# Side-chain replacements in a nanobody against a Gfo/Idh/MocA family protein

The target is a Gfo/Idh/MocA family protein from Alteromonadales.

Target sequence: MTRINWGIVSTGRIAALFCQDLAFSANSHLYAVAARQQTDADVFAKQYGAEKAYQGYQALFDDPEVDIVYIATPHNFHFQQAYDALMAGKHVL

Starting nanobody, numbered sequentially along the chain: QVQLVESGGGSVQAGGSLRLSCAASGTTDRIKAWGWFRQAPGKEREGVAALDLIIGRTYYADSVKGRFTVSLDNAKNTVYLQMNSLKPEDTALYYCAAKERVKAFEDPFANYDYWGQGTQVTVSA

Predicted structure:
Amino acid sequence: MTRINWGIVSTGRIAALFCQDLAFSANSHLYAVAARQQTDADVFAKQYGAEKAYQGYQALFDDPEVDIVYIATPHNFHFQQAYDALMAGKHVL
Amino acid sequence: QVQLVESGGGSVQAGGSLRLSCAASGTTDRIKAWGWFRQAPGKEREGVAALDLIIGRTYYADSVKGRFTVSLDNAKNTVYLQMNSLKPEDTALYYCAAKERVKAFEDPFANYDYWGQGTQVTVSA
């Protein structure tokens, strides 16, 4: 059974709700999370079981093991972050 | 490491059907896309059908749309190519392929990592 590796941008409530829903998918895995602060990413990764915790979003986009990115930041940042993810070859949700 | 073994090739008359199978073994959890390719004598290998598992989409070459169907049996780690309404122009060596990474907007027939040995399909007039 294939494993689809998700990267999560942001560690807020929207990100948390998404990670809770992701746990019910047999072929989707929480692989990586990114936040502006390393401590936020580390805490979130420990809580939800992500393998990687990044400070800054570009490091997540550049990880070749990430297949698809969920962007959970406020609406006004969403376009630039989606663009950066797509330019790194990532699918975006 | 993934190994791919094709089967189901053979000879049929035009208008007939065949179903190709491709059994995968090894680290099959890393496969993100499957492809079927074919190569006729004196021609370059071409993509026929592909299955992208990240977005759940199938792709077909224009020459086979409506006649060929790609599908996956996850329990058996086996991908199939159902070939209906076969034509002499479909005569070729058919290859199964798999890849571990799919980039957004990538050609669905590009950058395959693993290849089977091929199975011959011959369609007589």

All structures and effects on binding are computed rather than measured, reflecting how a structure prediction model judges each interface.

## Round 1: I54N

The starting nanobody is the first working design. Its Ile54, in CDR2, rests against target Asp67 and His91. With I54N, predicted binding is far weaker, and no reliable complex emerges. Asparagine is similar in size but polar, suggesting that this site needs a nonpolar surface.

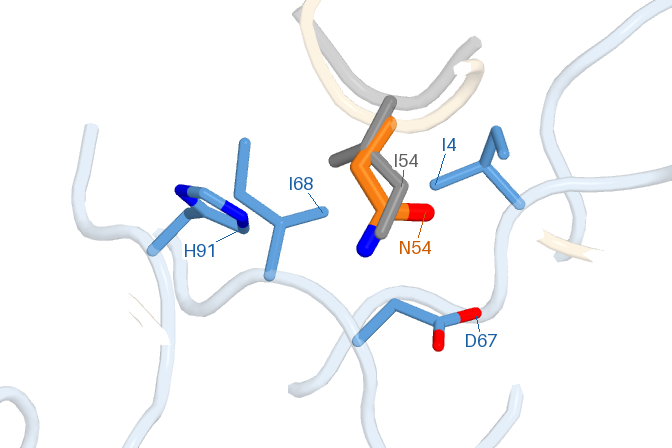
I54N near target Asp67, Ile68 and His91, with the old side chain gray, the new one orange and target residues blue. The close-ups each come from a single predicted structure, whose polar contacts are dashed; the text follows the consensus of the predictions, so the two can differ.

## Round 2: I31V/R101S/K103Y

In CDR1, the Ile31 backbone hydrogen-bonds to target Thr2. In CDR3, Arg101 contacts target Pro64 and forms a salt bridge with Glu65, while Lys103 lies against target Gly89. The variant ranks far lower, and its placement is uncertain. Lost packing or positive charge could be responsible, but no replacement is isolated.

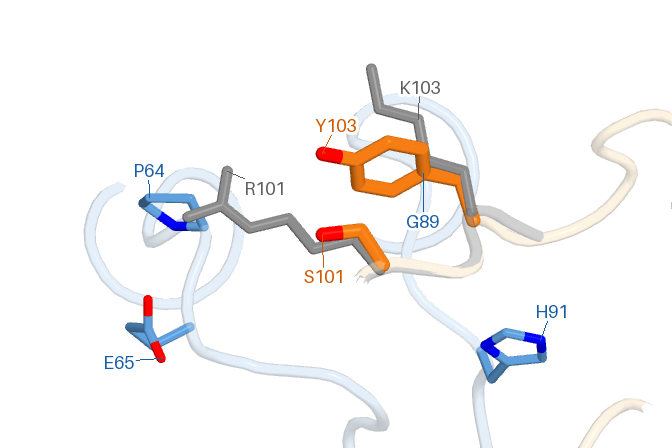
K103Y and R101S with target Pro64, Glu65, Gly89 and His91.

## Round 3: D29Y/R101D/A104H

Alongside Arg101, this round changes CDR1 Asp29, hydrogen-bonded to target Thr2 and Arg3, and CDR3 Ala104, which touches target His91 and makes a backbone hydrogen bond with Gly89. The combination underperforms badly in silico, with no dependable docking. Asp101 may repel target Glu65, or the larger rings may fit poorly.

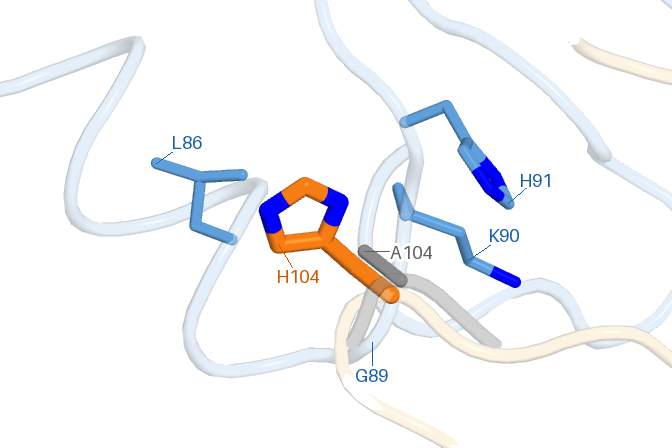
A104H beside target Gly89, Lys90 and His91.

## Round 4: W34V

Trp34, in CDR1, has no consistent contact with the target. W34V is predicted to improve binding and becomes the working design.

Val34 makes no steady contact either. However, binder Asp52 gains a hydrogen bond to target His91 and Ile54 reaches target Ile68, while binder Lys32 and Val102 lose their packing against target Ile4 and His91, respectively. Removing the bulky indole probably lets the neighboring loops settle differently.

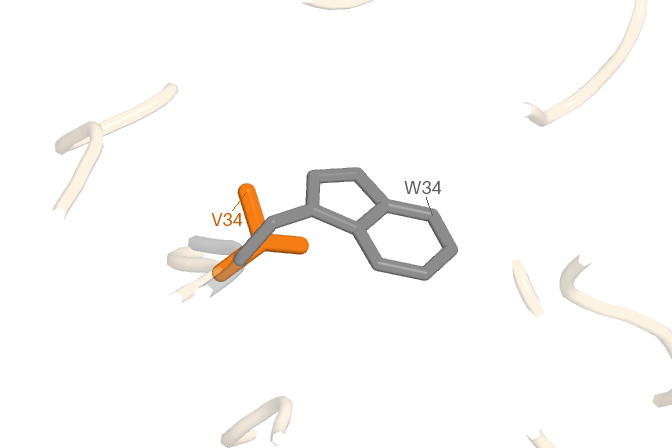
W34V, with no target residue close enough to be drawn.

## Round 5: D29R/L53F/I54V/R101D

Binder Asp29 pairs with the backbone of target Arg3, and Arg101 with the Glu65 side chain. In CDR2, Leu53 touches target Thr2, and Ile54 covers Asp67, Ile68 and His91. The variant is expected to be a much weaker binder and cannot be placed reliably. The two charge reversals and the reshaped CDR2 surface are all plausible causes.

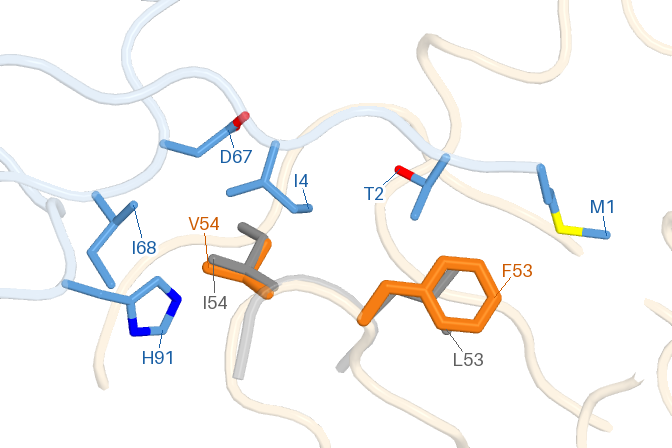
I54V and L53F near target Thr2, Asp67, Ile68 and His91.

## Round 6: D29Q

Here Asp29, with its backbone bond to target Arg3, is replaced alone. The ranking is essentially unchanged, and the working design stays. Gln29 keeps that bond and adds a backbone bond to target Met1. Main-chain contacts probably explain why the side-chain charge matters little.

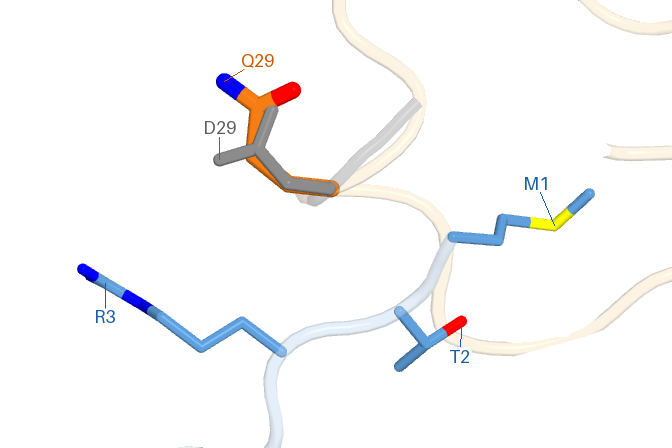
D29Q beside target Met1, Thr2 and Arg3.

## Round 7: T28F/D29Q/K32A/R101N

In CDR1, Thr28 grazes target Met1 and Thr2, Asp29 bonds to Arg3, and Lys32 forms a salt bridge with Asp67. Arg101 contacts target Pro64 and Glu65. Predicted binding drops sharply, leaving no credible pose. Since D29Q alone is neutral, suspicion falls on the lost salt bridges or the bulk of Phe28.

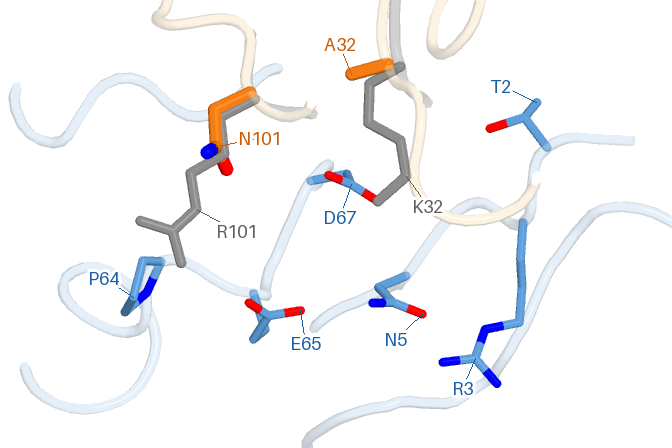
R101N and K32A, laid onto the earlier design's pose, near target Pro64, Glu65 and Asp67.

## Round 8: T28N/D29I/A104P

Binder Thr28 lightly touches the target's N-terminus, while Asp29 and Ala104 make backbone bonds to target Arg3 and Gly89, respectively. This set ranks far below the working design, with no trustworthy complex. Proline lacks an amide hydrogen and restricts the backbone, so it may disturb the Gly89 pairing, though the CDR1 replacements could contribute.

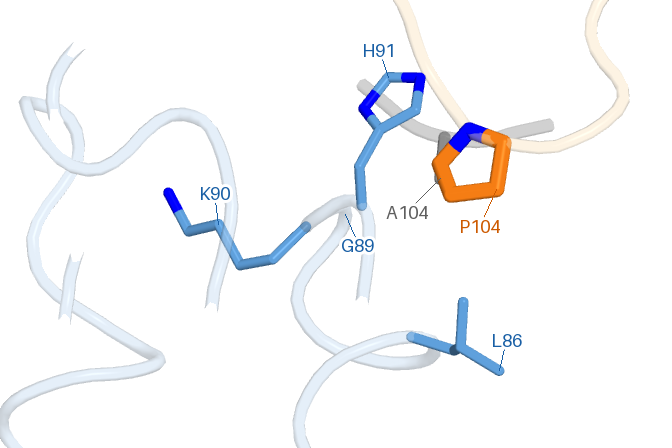
A104P near target Leu86, Gly89 and His91.

## Round 9: I54F

Binder Ile54, lying against target Asp67, Ile68 and His91, becomes phenylalanine. The replacement is predicted to impair binding severely, and docking becomes uncertain. Taken with I54N, this suggests that the site selects for shape as well as nonpolar character.

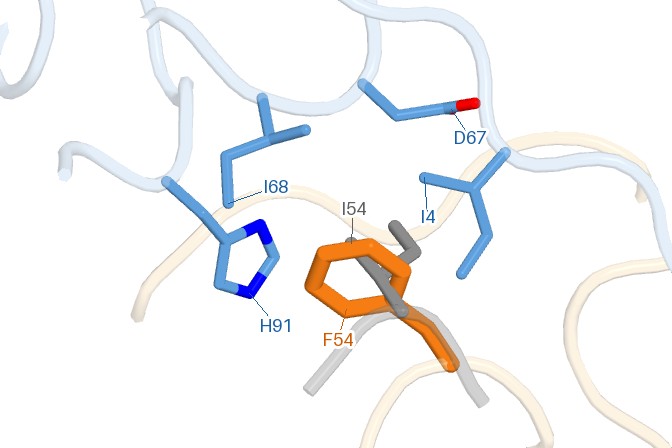
I54F among target Ile4, Asp67, Ile68 and His91.

## Round 10: D52H

Asp52, in CDR2, hydrogen-bonds to target His91. D52H underperforms in silico. His52 makes no lasting target contact, and although binder Val102 regains its packing against His91, this apparently does not compensate. A compact carboxylate seems a better partner for the target's imidazole.

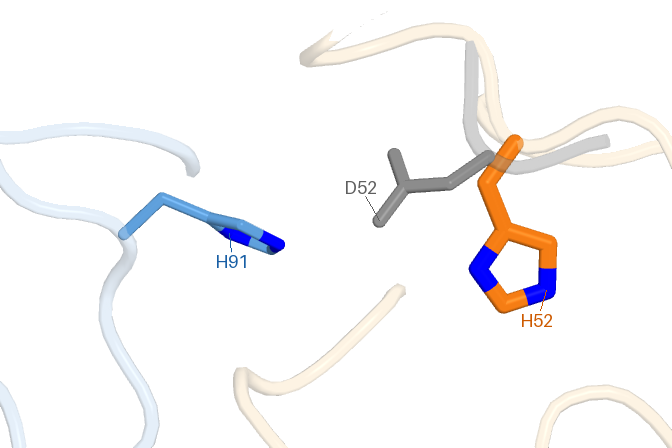
D52H with target His91.

## Round 11: I55T/A104Y/F105D

Ile55, in CDR2, touches target His91. In CDR3, Ala104 bonds to the target Gly89 backbone and Phe105 rests on target Leu86. The variant ranks much lower.

Thr55 still touches His91, Tyr104 keeps the backbone bond while contacting Leu86 and Gly89, and Asp105 has no steady partner. Framework residues Leu72, Asn74 and Asn77 reach target Met1, but the Asp52 bond to His91 and the Ile54 contact with Ile68 disappear. The binder may have shifted, giving up more valuable contacts than it gains.

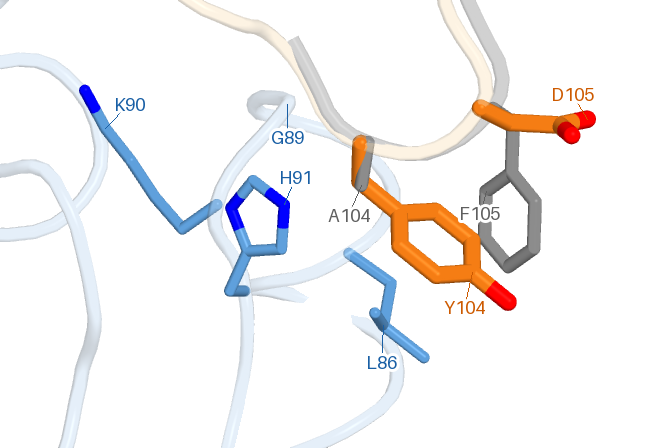
A104Y and F105D near target Leu86, Gly89 and His91.

## Round 12: L53Y/I54Q/R101V/K103Q

Binder Leu53 and Ile54 contact target Thr2 and the patch around His91, respectively, while Arg101 meets target Pro64 and Glu65, and Lys103 meets Gly89. Predicted binding is far weaker, with no convincing arrangement of the chains. A polar residue at 54 echoes round 1, although the other replacements may share the blame.

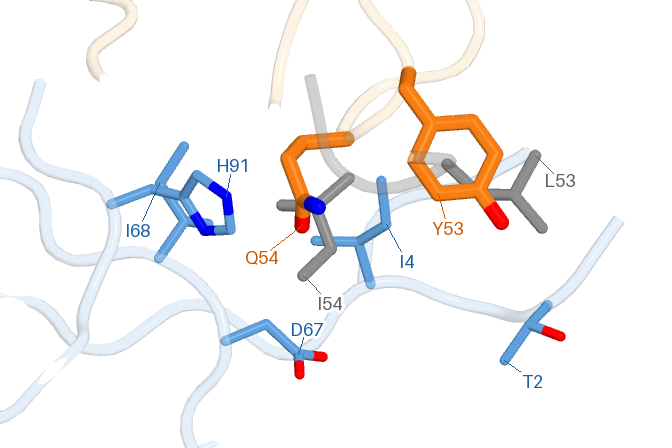
I54Q and L53Y near target Thr2, Asp67, Ile68 and His91.

## Round 13: R30W/K32A/V102I

In CDR1, Arg30 and Lys32 form salt bridges with target Glu65 and Asp67, respectively. In CDR3, Val102 only brushes target Gly89 and His91. The variant falls far behind in silico, and its pose is unresolved. Removing both positive charges from this acidic loop is a likely, though unisolated, cause.

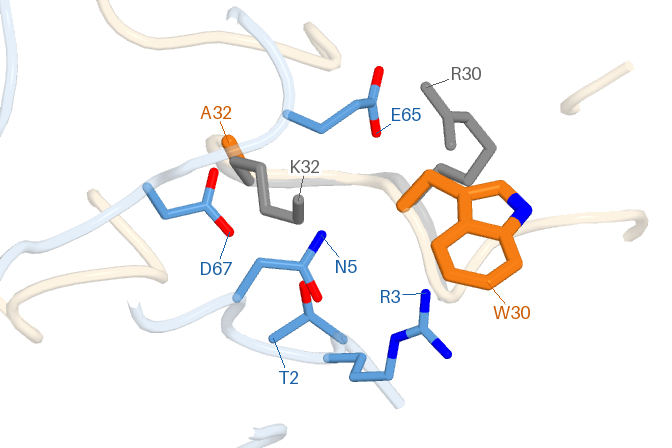
R30W and K32A, laid onto the earlier design's pose, near target Glu65 and Asp67.

## Round 14: D52F

Binder Asp52, the hydrogen-bond partner of target His91, becomes phenylalanine. A much weaker binder is expected, and no reliable complex forms in the model. Like histidine, phenylalanine brings a ring that may crowd the site, and its side chain offers no polar group to replace the carboxylate.

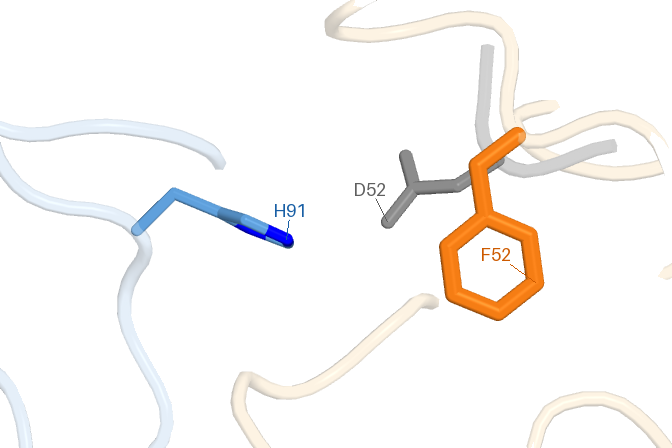
D52F with target His91.

## Round 15: D29Q/K103R/A104S/F105D

Binder Asp29 bonds to target Arg3, Lys103 and Ala104 meet target Gly89, and Phe105 contacts target Leu86. This combination outperforms the working design in silico and takes its place.

Gln29 keeps the Arg3 bond. Arg103 stays against Gly89 and hydrogen-bonds to the backbone of target Ala88. Ser104 retains the Gly89 bond, adds one to the target Lys90 backbone and touches His91. Asp105 loses the Leu86 contact. The new bonds to exposed backbone plausibly outweigh that loss, but no single replacement can be credited.

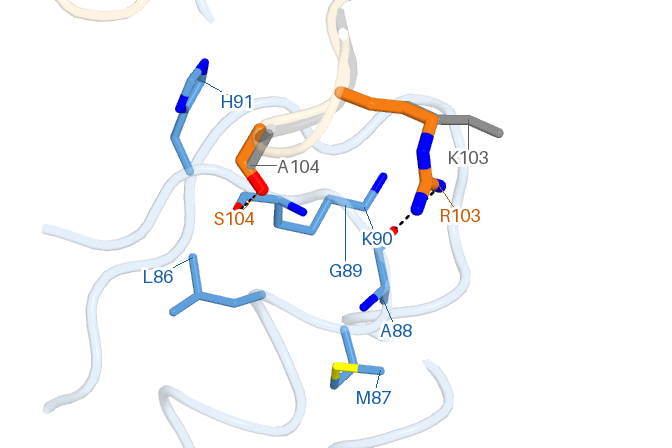
A104S and K103R with target Ala88, Gly89, Lys90 and His91.

## Round 16: Q29D

Binder Gln29, paired with the target Arg3 backbone, reverts to aspartate. Predicted binding is about the same, so the working design keeps glutamine. Asp29 makes the same bond, which suggests that the previous gain comes from CDR3.

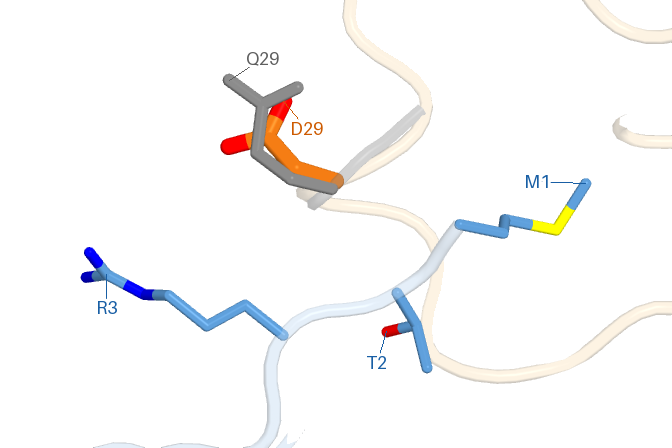
Q29D beside target Met1, Thr2 and Arg3.

## Round 17: I31V/L53N/R101F

Binder Ile31 bonds through its backbone to target Thr2, Leu53 lies against Thr2, and Arg101 contacts target Pro64 and Glu65. The variant ranks higher and becomes the working design.

Val31 keeps its bond and touches target Met1. Asn53 adds a hydrogen bond to Thr2, and framework Asn74 bonds to the backbones of Met1 and Thr2. Phe101 keeps the Pro64 contact without the salt bridge, which therefore seems dispensable here. A closer fit around the target's N-terminus may explain the gain, although the replacements are not tested separately.

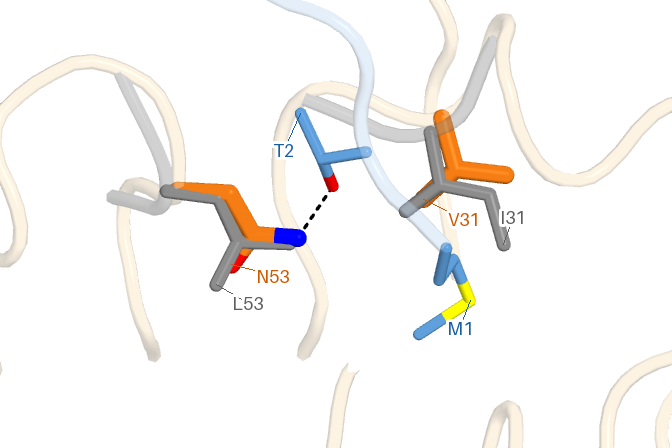
L53N and I31V with target Met1 and Thr2.

## What the predictions favor

The best design overall comes from round 17 and carries D29Q/I31V/W34V/L53N/R101F/K103R/A104S/F105D. It ranks far above the start, with a confidently predicted interface.

Final sequence: QVQLVESGGGSVQAGGSLRLSCAASGTTQRVKAVGWFRQAPGKEREGVAALDNIIGRTYYADSVKGRFTVSLDNAKNTVYLQMNSLKPEDTALYYCAAKEFVRSDEDPFANYDYWGQGTQVTVSA

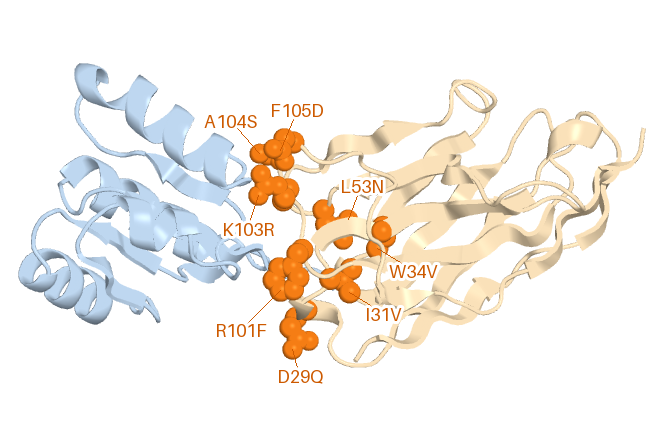
The final complex, with the target pale blue, the binder pale orange and side chains that differ from the start as orange spheres.

Around target His91, the predictions favor a compact hydrogen-bond acceptor, Asp52, beside the branched, nonpolar Ile54. Valine in place of tryptophan at binder position 34 appears to support both indirectly.

Combined replacements suggest the remaining preferences. Target Glu65 and Asp67 suit the positive charges of binder Arg30 and Lys32, while target Pro64 accepts Phe101. The target backbone from Ala88 to Lys90 suits hydrogen-bond donors, Arg103 and the small Ser104. The target's N-terminus accommodates nonpolar Val31, polar Asn53 and framework Asn74, and pairs with the backbone of either aspartate or glutamine at binder position 29.

The predictions most clearly disfavor rings at binder position 52 and asparagine or phenylalanine at 54. Removing the CDR1 positive charges, or placing aspartate at 101 or a ring at 104, also looks unfavorable, though only ever tested alongside other replacements.